# Mutating a minibinder against a Poribacteria Rpn family protein

The target was an Rpn family recombination-promoting nuclease/putative transposase from a Poribacteria bacterium, or possibly one domain of it.

Target sequence: MAQDYDNIGKKLWADHAEDLSRFVLDINDVEVLADLDTEQQIIERQTDITKRVRVNNQEAILHVELQLRDSTREPMWARNAQYQGYLVGKYQIPVYSNVIYFRPRAGRNDPGGYTYEWHGYEHTNRYKVMRLIEIDGQAILERQAPGLLPFTL

Starting binder, 63 residues: MTLSEIHNEFLELVEESEDKDENAEEAIELALAAEKFAEEEEDPEIKQLAKVLSILFFAYPFI

Modelled complex:
């Protein structure tokens, strides 16, 4: 029974990988080239999603971290910098990194990265912060036809 | 069920419980409901969202 759910989950992930990629990237011209989830040695959880993708005829790494709650022992911006640094070093192509928070109150204070400059040195790391509570069927209707909602009274 | 109703039920599920193992079956049921909604939906953007929610809900027990 637990194995049956695992097999169903694997099929759903395989069938919807491109839909997830297009949604997260907010780009339509996306093709998943390879699943890299099992090749990551520094990623401790099986909830990290890593795919090699082609976006508008350019290859990149799509990275998505799934978070239930805010990170308490290590800030997400620091954890993410480690992941992106590893992926950039390993694959040497652009990395598009994202964090999706599940609990309604999580992720509100995640700055989505860091930037500092000091004595001519500069270091910037950025990732997209998404929150499940902000994903809504009503919001999709507003994005498709935002001017129509006031007229559909 | 509308997709918005499925989504809201999942948000309530995640907010109410401290134990993902207790909620795993309901989360999977909501994932399958989103999948069924996606199969019947004709609007490509709404269909895509339903597929995305399906795999996110299915992932919840394993986070």

The site combined the target's N-terminal helices (Y5 to F23), strand and loop residues including T47, L66 to L68 and I100 to R105, and a helical stretch from L132 to R143. The binder met it with three helices and its terminal residue. All structures and binding outcomes here were computed, and none was tested by experiment. Each mutant was made from the best design so far, the incumbent, and compared with it.

## K20L/I55M/I63L

The predicted affinity of K20L/I55M/I63L came out ahead of the starting design's. At binder position 20, leucine kept lysine's contact with target L68, plausibly a better match for that nonpolar neighbour. M55, in helix 3, still lay against target W13, H16 and L20 but left L12. The terminal L63 retained target T47, L66, L68 and F102 and gave up Q67. The mutations could not be credited separately, and all were carried forward.

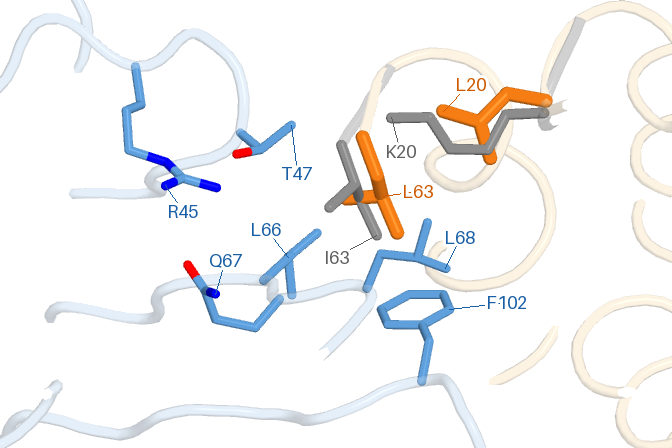
I63L and K20L near target T47, L66, L68 and F102, with old side chains gray, new ones orange and target residues blue. Throughout, dashed lines are the polar contacts of just the one model drawn; the description keeps to bonds found in a majority of the models.

## L11M/Y60E

For L11M/Y60E, the predicted outcome was a large loss of affinity, with no reliable placement of the binder. Binder L11 had rested against target L132 and I133, and binder Y60 against target L68 and F102. Replacing an aromatic ring with a carboxylate on that hydrophobic surface was probably costly, although the methionine may have contributed.

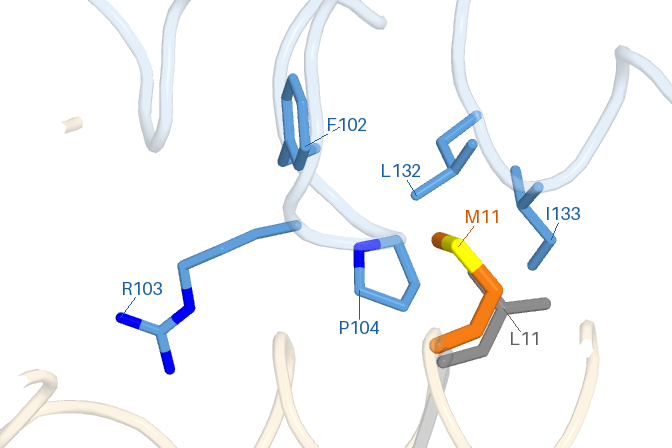
L11M laid onto the incumbent's pose, near target L132 and I133.

## F10I/E41D

Modelled affinity after F10I/E41D was sharply reduced, and the binding mode became uncertain. Binder F10, in helix 1, had spanned target F102 and L132, whereas the loop residue E41 had no consistent partner. Suspicion therefore fell on isoleucine, which is shorter than phenylalanine and offers no ring.

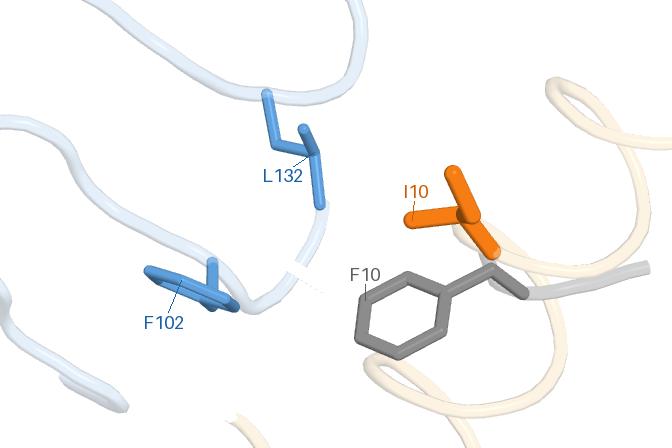
F10I overlaid on the incumbent's pose, beside target F102 and L132.

## L11V/E15Q/F58W

Introducing L11V/E15Q/F58W greatly decreased predicted affinity and left no trustworthy complex. In the incumbent, binder L11 touched target L132 and I133, binder E15 touched target P104, and binder F58 lay along target Y5, I8, G9 and L12. Valine may have reached too little of its patch, or tryptophan may have crowded the target helix.

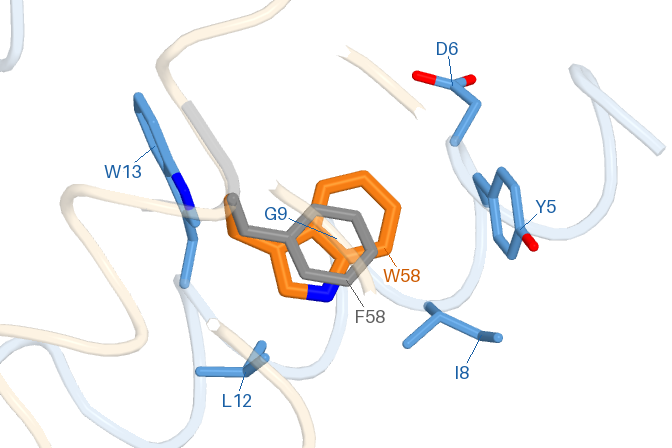
F58W superimposed on the incumbent's pose, among target Y5, I8, G9 and L12.

## F10I/E35Y

The F10I/E35Y mutant came out far behind the incumbent in computed affinity and could not be placed reliably. Besides removing the ring beside target F102 and L132, it replaced the helix 2 glutamate that had hydrogen-bonded to target H16. A second setback involving F10I strengthened the case for phenylalanine, without isolating its effect.

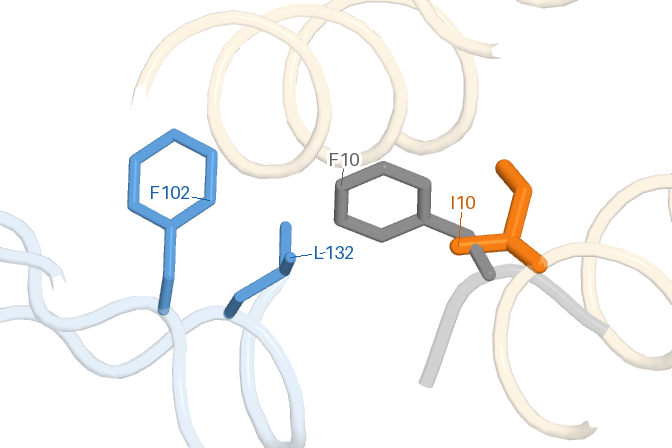
F10I laid onto the incumbent's pose, next to target F102 and L132.

## M55I/L63S

For M55I/L63S, the prediction was a large loss of affinity, and the pose was unresolved. Isoleucine at binder position 55 had been compatible with the starting complex. Serine at 63 was thus the likelier problem, being too small and polar to cover target L66, L68 and F102 as leucine had.

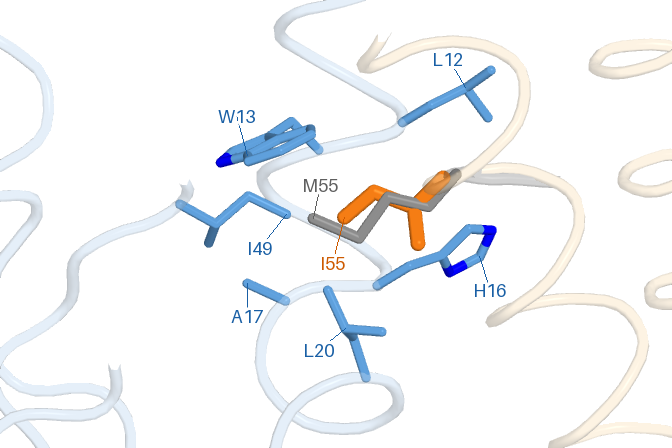
M55I near target L12, W13, H16 and L20.

## L56F/L63I

Predicted affinity after L56F/L63I was much reduced. Binder F56 kept leucine's contacts with target L66, I100 and F102 and added L20, while binder I63 regained target Q67. The contacts did not explain the decline, though the larger ring may have fitted poorly in the middle of the interface.

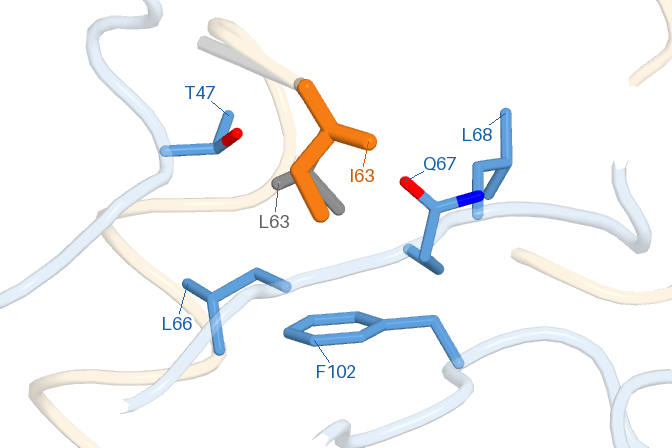
L63I beside target T47, L66, Q67, L68 and F102.

## T2Q/V52M/L56F

Introducing T2Q/V52M/L56F strongly decreased modelled affinity, and no dependable pose emerged. Binder T2 had made no regular contact, but V52 had sat against target D19, L20 and F23, one helical turn from binder L56. Enlarging both hydrophobic side chains may have overfilled this face of helix 3.

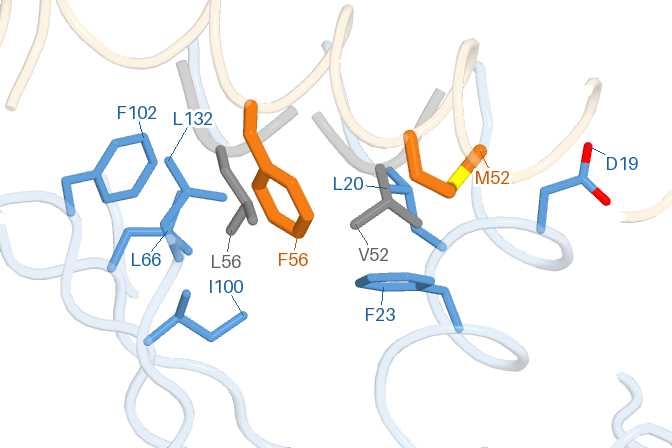
L56F and V52M near target L20, F23, L66, I100 and F102.

## H7R/L11M

The computed affinity of H7R/L11M came out behind the incumbent's. Binder H7 had both nestled against target L132 and hydrogen-bonded to its backbone. Arginine extended the backbone bonding to target I133 and I135 but lost the packing. Binder M11 added target P104 to leucine's partners. The extra contacts brought no net benefit, perhaps because both replacements were more flexible and costlier to immobilize.

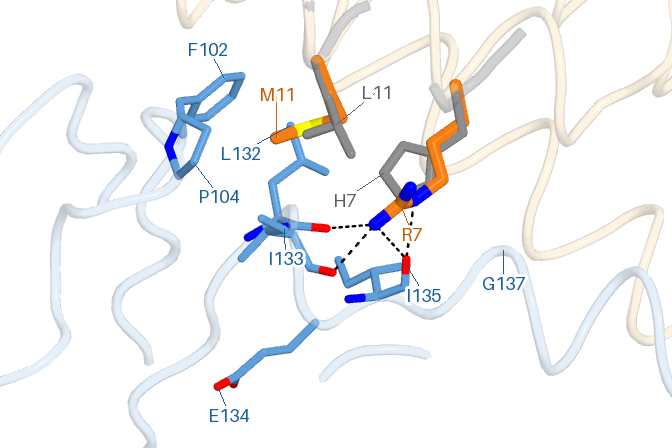
H7R and L11M beside target P104, L132, I133 and I135.

## L3P/S4Q/F62W

For L3P/S4Q/F62W, the predicted outcome was a loss of affinity. Binder positions 3 and 4 had lacked stable partners; now P3 grazed target I140 and Q144, and Q4 met target L141. Binder W62 exchanged phenylalanine's faint contacts with target D6 and T47 for firmer ones with W13 and Q46. Meanwhile, binder Y60 lost target L68 and F102, and binder L63 lost target T47. The new contacts apparently came at the expense of more useful ones.

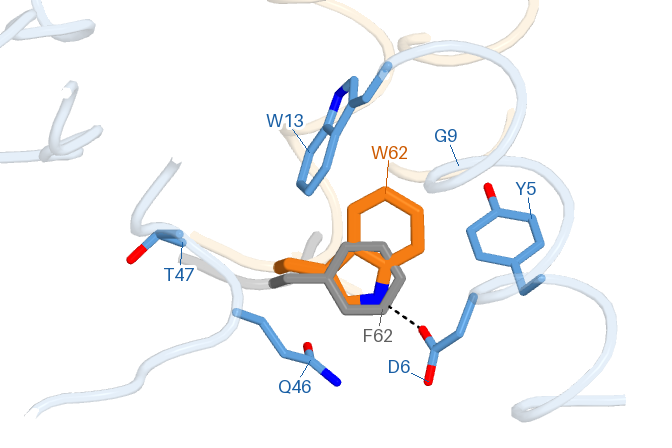
F62W among target D6, W13, Q46 and T47.

## K51S/M55V

Expected affinity after K51S/M55V was reduced. Binder S51 still touched target H16 but lacked lysine's salt bridge to D19, and binder V55 no longer reached target L20. Elsewhere, binder S4 gained target I140, while binder L56 and A59 lost target I100 and W13, respectively. The two shorter side chains may have left the target helix less well covered.

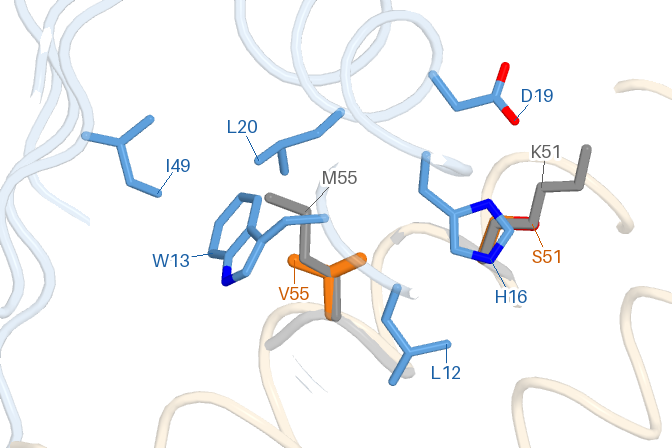
M55V and K51S facing target W13, H16, D19 and L20.

## E12K/K51Y

Introducing E12K/K51Y increased predicted affinity, and this mutant became the incumbent. Binder position 12 had no persistent contact before or after. Binder Y51 lay against target H16, where an aromatic ring can offer a broad surface, and binder M55 gained target L12. The salt bridge to target D19 disappeared, as did the hydrogen bond from binder E35 to target H16 and the contacts of binder L56 and A59 with target I100 and W13. These were therefore dispensable here, although the gain could not be assigned to tyrosine alone.

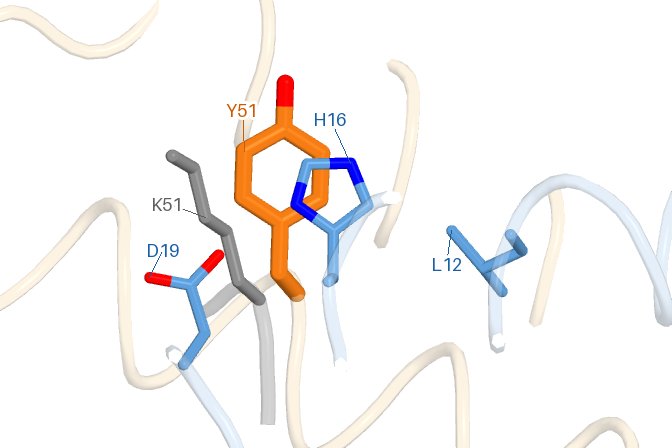
K51Y near target L12, H16 and D19.

## E18M/F58N

The E18M/F58N mutant came out far behind in modelled affinity. Binder E18, in a loop, had formed salt bridges with target R69 and R103; uncharged methionine only brushed R103. Binder N58 kept target L12 but lost I8 and G9. Binder S54 gained target L12, while binder V14 lost target F102. Lost charge pairing and lost aromatic coverage were both plausible causes.

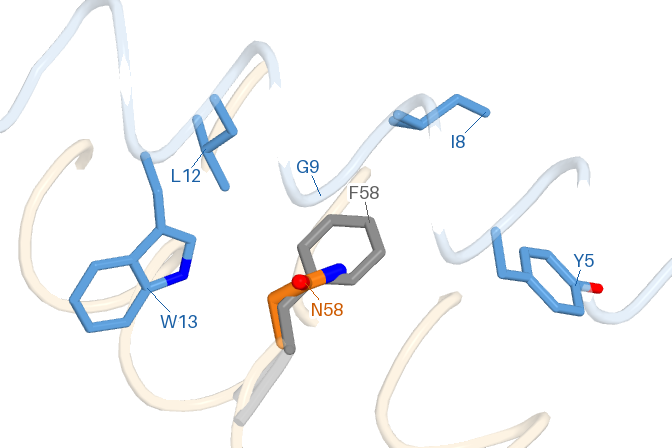
F58N alongside target I8, G9 and L12.

## F10Y/L32S

For F10Y/L32S, the predicted outcome was a large loss of affinity, with no credible binding mode. Tyrosine preserved the ring at binder position 10 but added a hydroxyl, possibly unwelcome beside target F102 and L132. Binder L32 had only skimmed target Y5 and I8, though serine might also have destabilized helix 2.

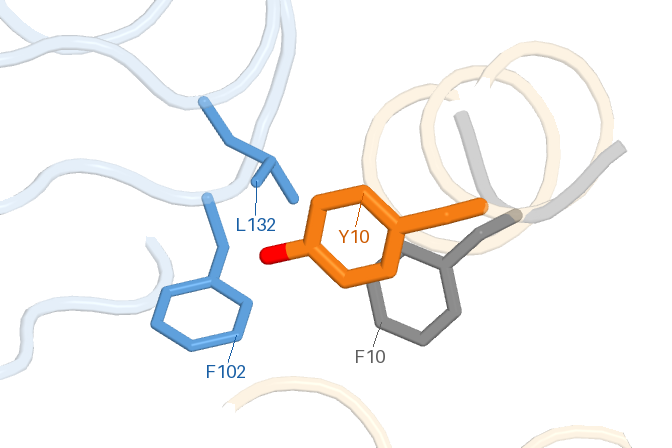
F10Y overlaid on the incumbent's pose, near target F102 and L132.

## N8K/S54A

Predicted affinity after N8K/S54A was improved, and both mutations were retained in the new incumbent. Binder position 8 remained without a regular partner, and A54, like serine, only grazed target L12. The contacts did not account for the gain. Both new residues favor helices more than their predecessors, so they may have steadied the binder's fold.

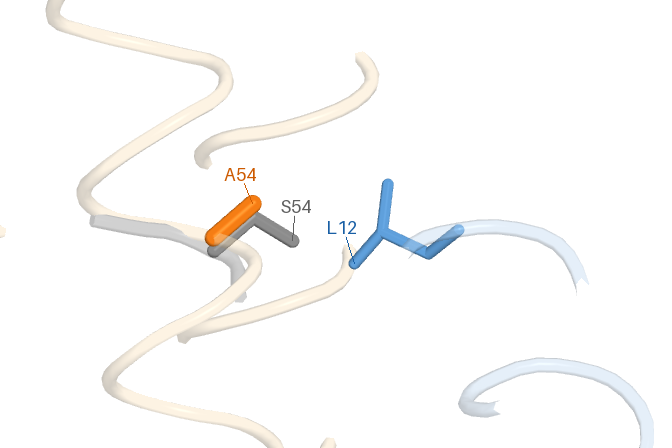
S54A next to target L12.

## L49I/V52I/L63Y

Introducing L49I/V52I/L63Y greatly decreased computed affinity and left the binder's position in doubt. Binder L49 had touched target F23 and I140, and binder V52 target D19, L20 and F23. The isoleucines preserved hydrophobicity but altered shape, while tyrosine brought a bulky, polar-tipped ring to the terminal site by target L66, L68 and F102. Any of these could have spoiled the fit.

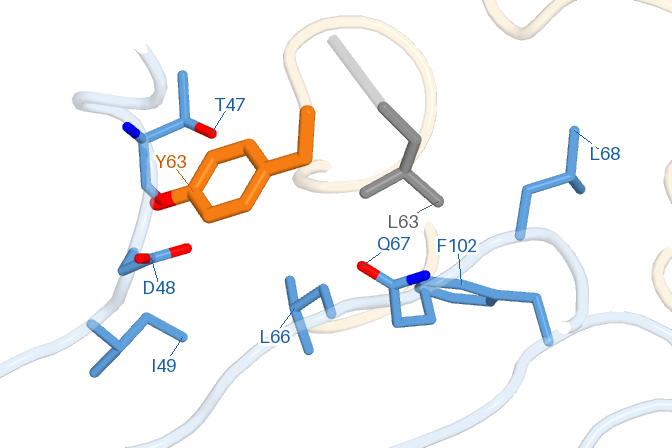
L63Y near target T47, L66, L68 and F102.

## L20W/M55W/L56W

The predicted affinity of L20W/M55W/L56W came out far behind the incumbent's, and no convincing complex formed. Binder L20 had contacted target L68, and binder L56 target F102. Binder M55 had lain against target L12, W13, H16 and L20, with a backbone hydrogen bond to W13. Three tryptophans probably demanded more room than these sites offered.

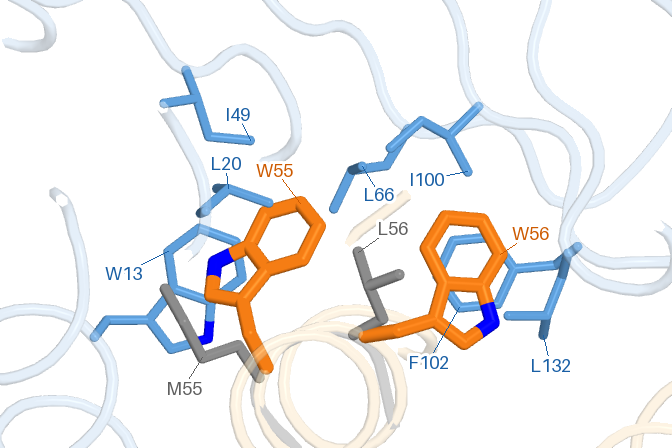
L56W and M55W laid onto the incumbent's pose, near target W13, L20, I100 and F102.

## E15G/V52L/L63M

For E15G/V52L/L63M, the modelled outcome was a large loss of affinity. Binder G15 traded contact with target P104 for a backbone hydrogen bond to R103, which binder E18 now also lay against. Binder L52 lost target D19, the nearby binder L49 lost target F23, and binder M63 added target Q67. Glycine may have loosened helix 1, and the larger residue at 52 may have displaced its neighbour.

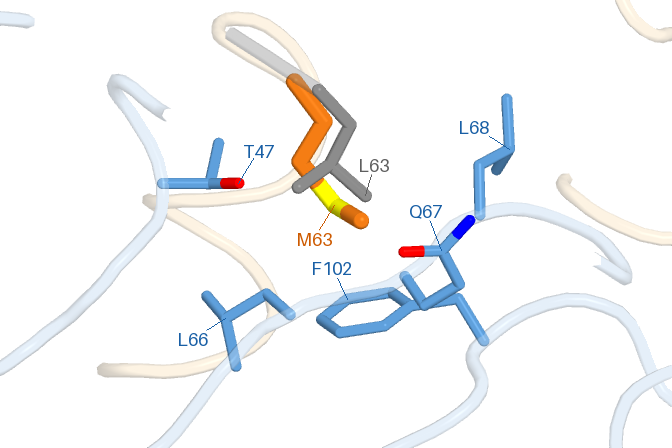
L63M among target T47, L66, Q67, L68 and F102.

## L11F/M55F/Y60V

Predicted affinity after L11F/M55F/Y60V was sharply reduced, without a reliable pose. Rigid rings replaced binder L11, beside target L132 and I133, and binder M55, against the target helix bearing W13. Valine removed the ring that had covered target L68 and F102. All the new residues were hydrophobic, suggesting that size and shape were at fault.

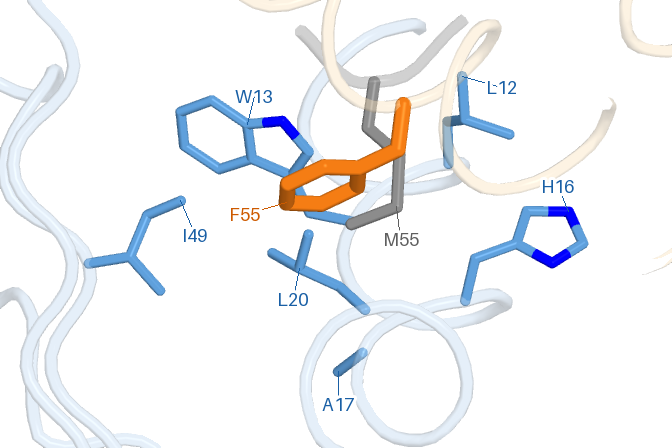
M55F facing target L12, W13, H16 and L20.

## The final design

The best design was the N8K/S54A mutant, which carried N8K/E12K/K20L/K51Y/S54A/I55M/I63L relative to the start. Its predicted affinity was far higher than the starting binder's, and its interface was modelled with confidence.

Final sequence: MTLSEIHKEFLKLVEESEDLDENAEEAIELALAAEKFAEEEEDPEIKQLAYVLAMLFFAYPFL

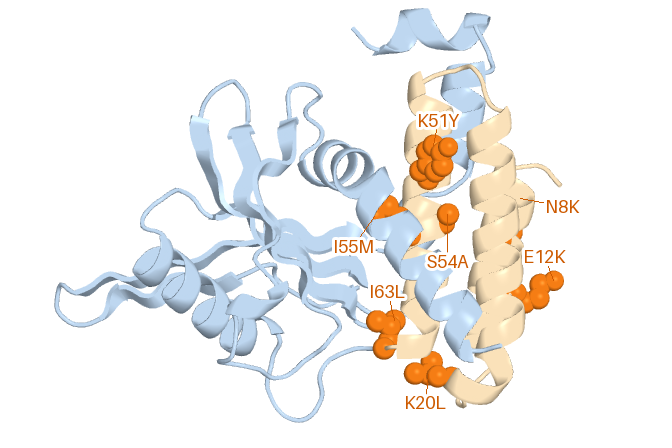
The final complex, with the target pale blue, the binder pale orange and side chains that differ from the start as orange spheres.

## What the target wants from a binder

The predictions favored a closely fitted, largely hydrophobic interface, though every mutant combined changes, so individual preferences remain inferences. Around target L68 and F102, they favored leucine at binder positions 20, 56 and 63, with aromatic F10 and Y60. Target L132 and I133 were covered by binder L11, with H7 and F57 also against L132 and H7 bonding to its backbone.

Along the target's N-terminal helices, the preferred binder residues were F58 against I8, G9 and L12, flexible M55 against W13 and its neighbours, Y51 against H16, and compact V52 with L49 against F23. Polar contacts at the edges included binder V14's backbone bond to target R103 and binder E45's salt bridge to target R143. Helix-favoring K8, K12 and A54 accompanied gains while touching the target little or not at all.

The predictions argued against enlarging binder positions 52 and 56, putting rings or valine at 55, replacing F10 or L11, and introducing small or polar residues at 58, 60 or 63. Additional contacts alone were a poor guide, particularly when they displaced existing hydrophobic packing.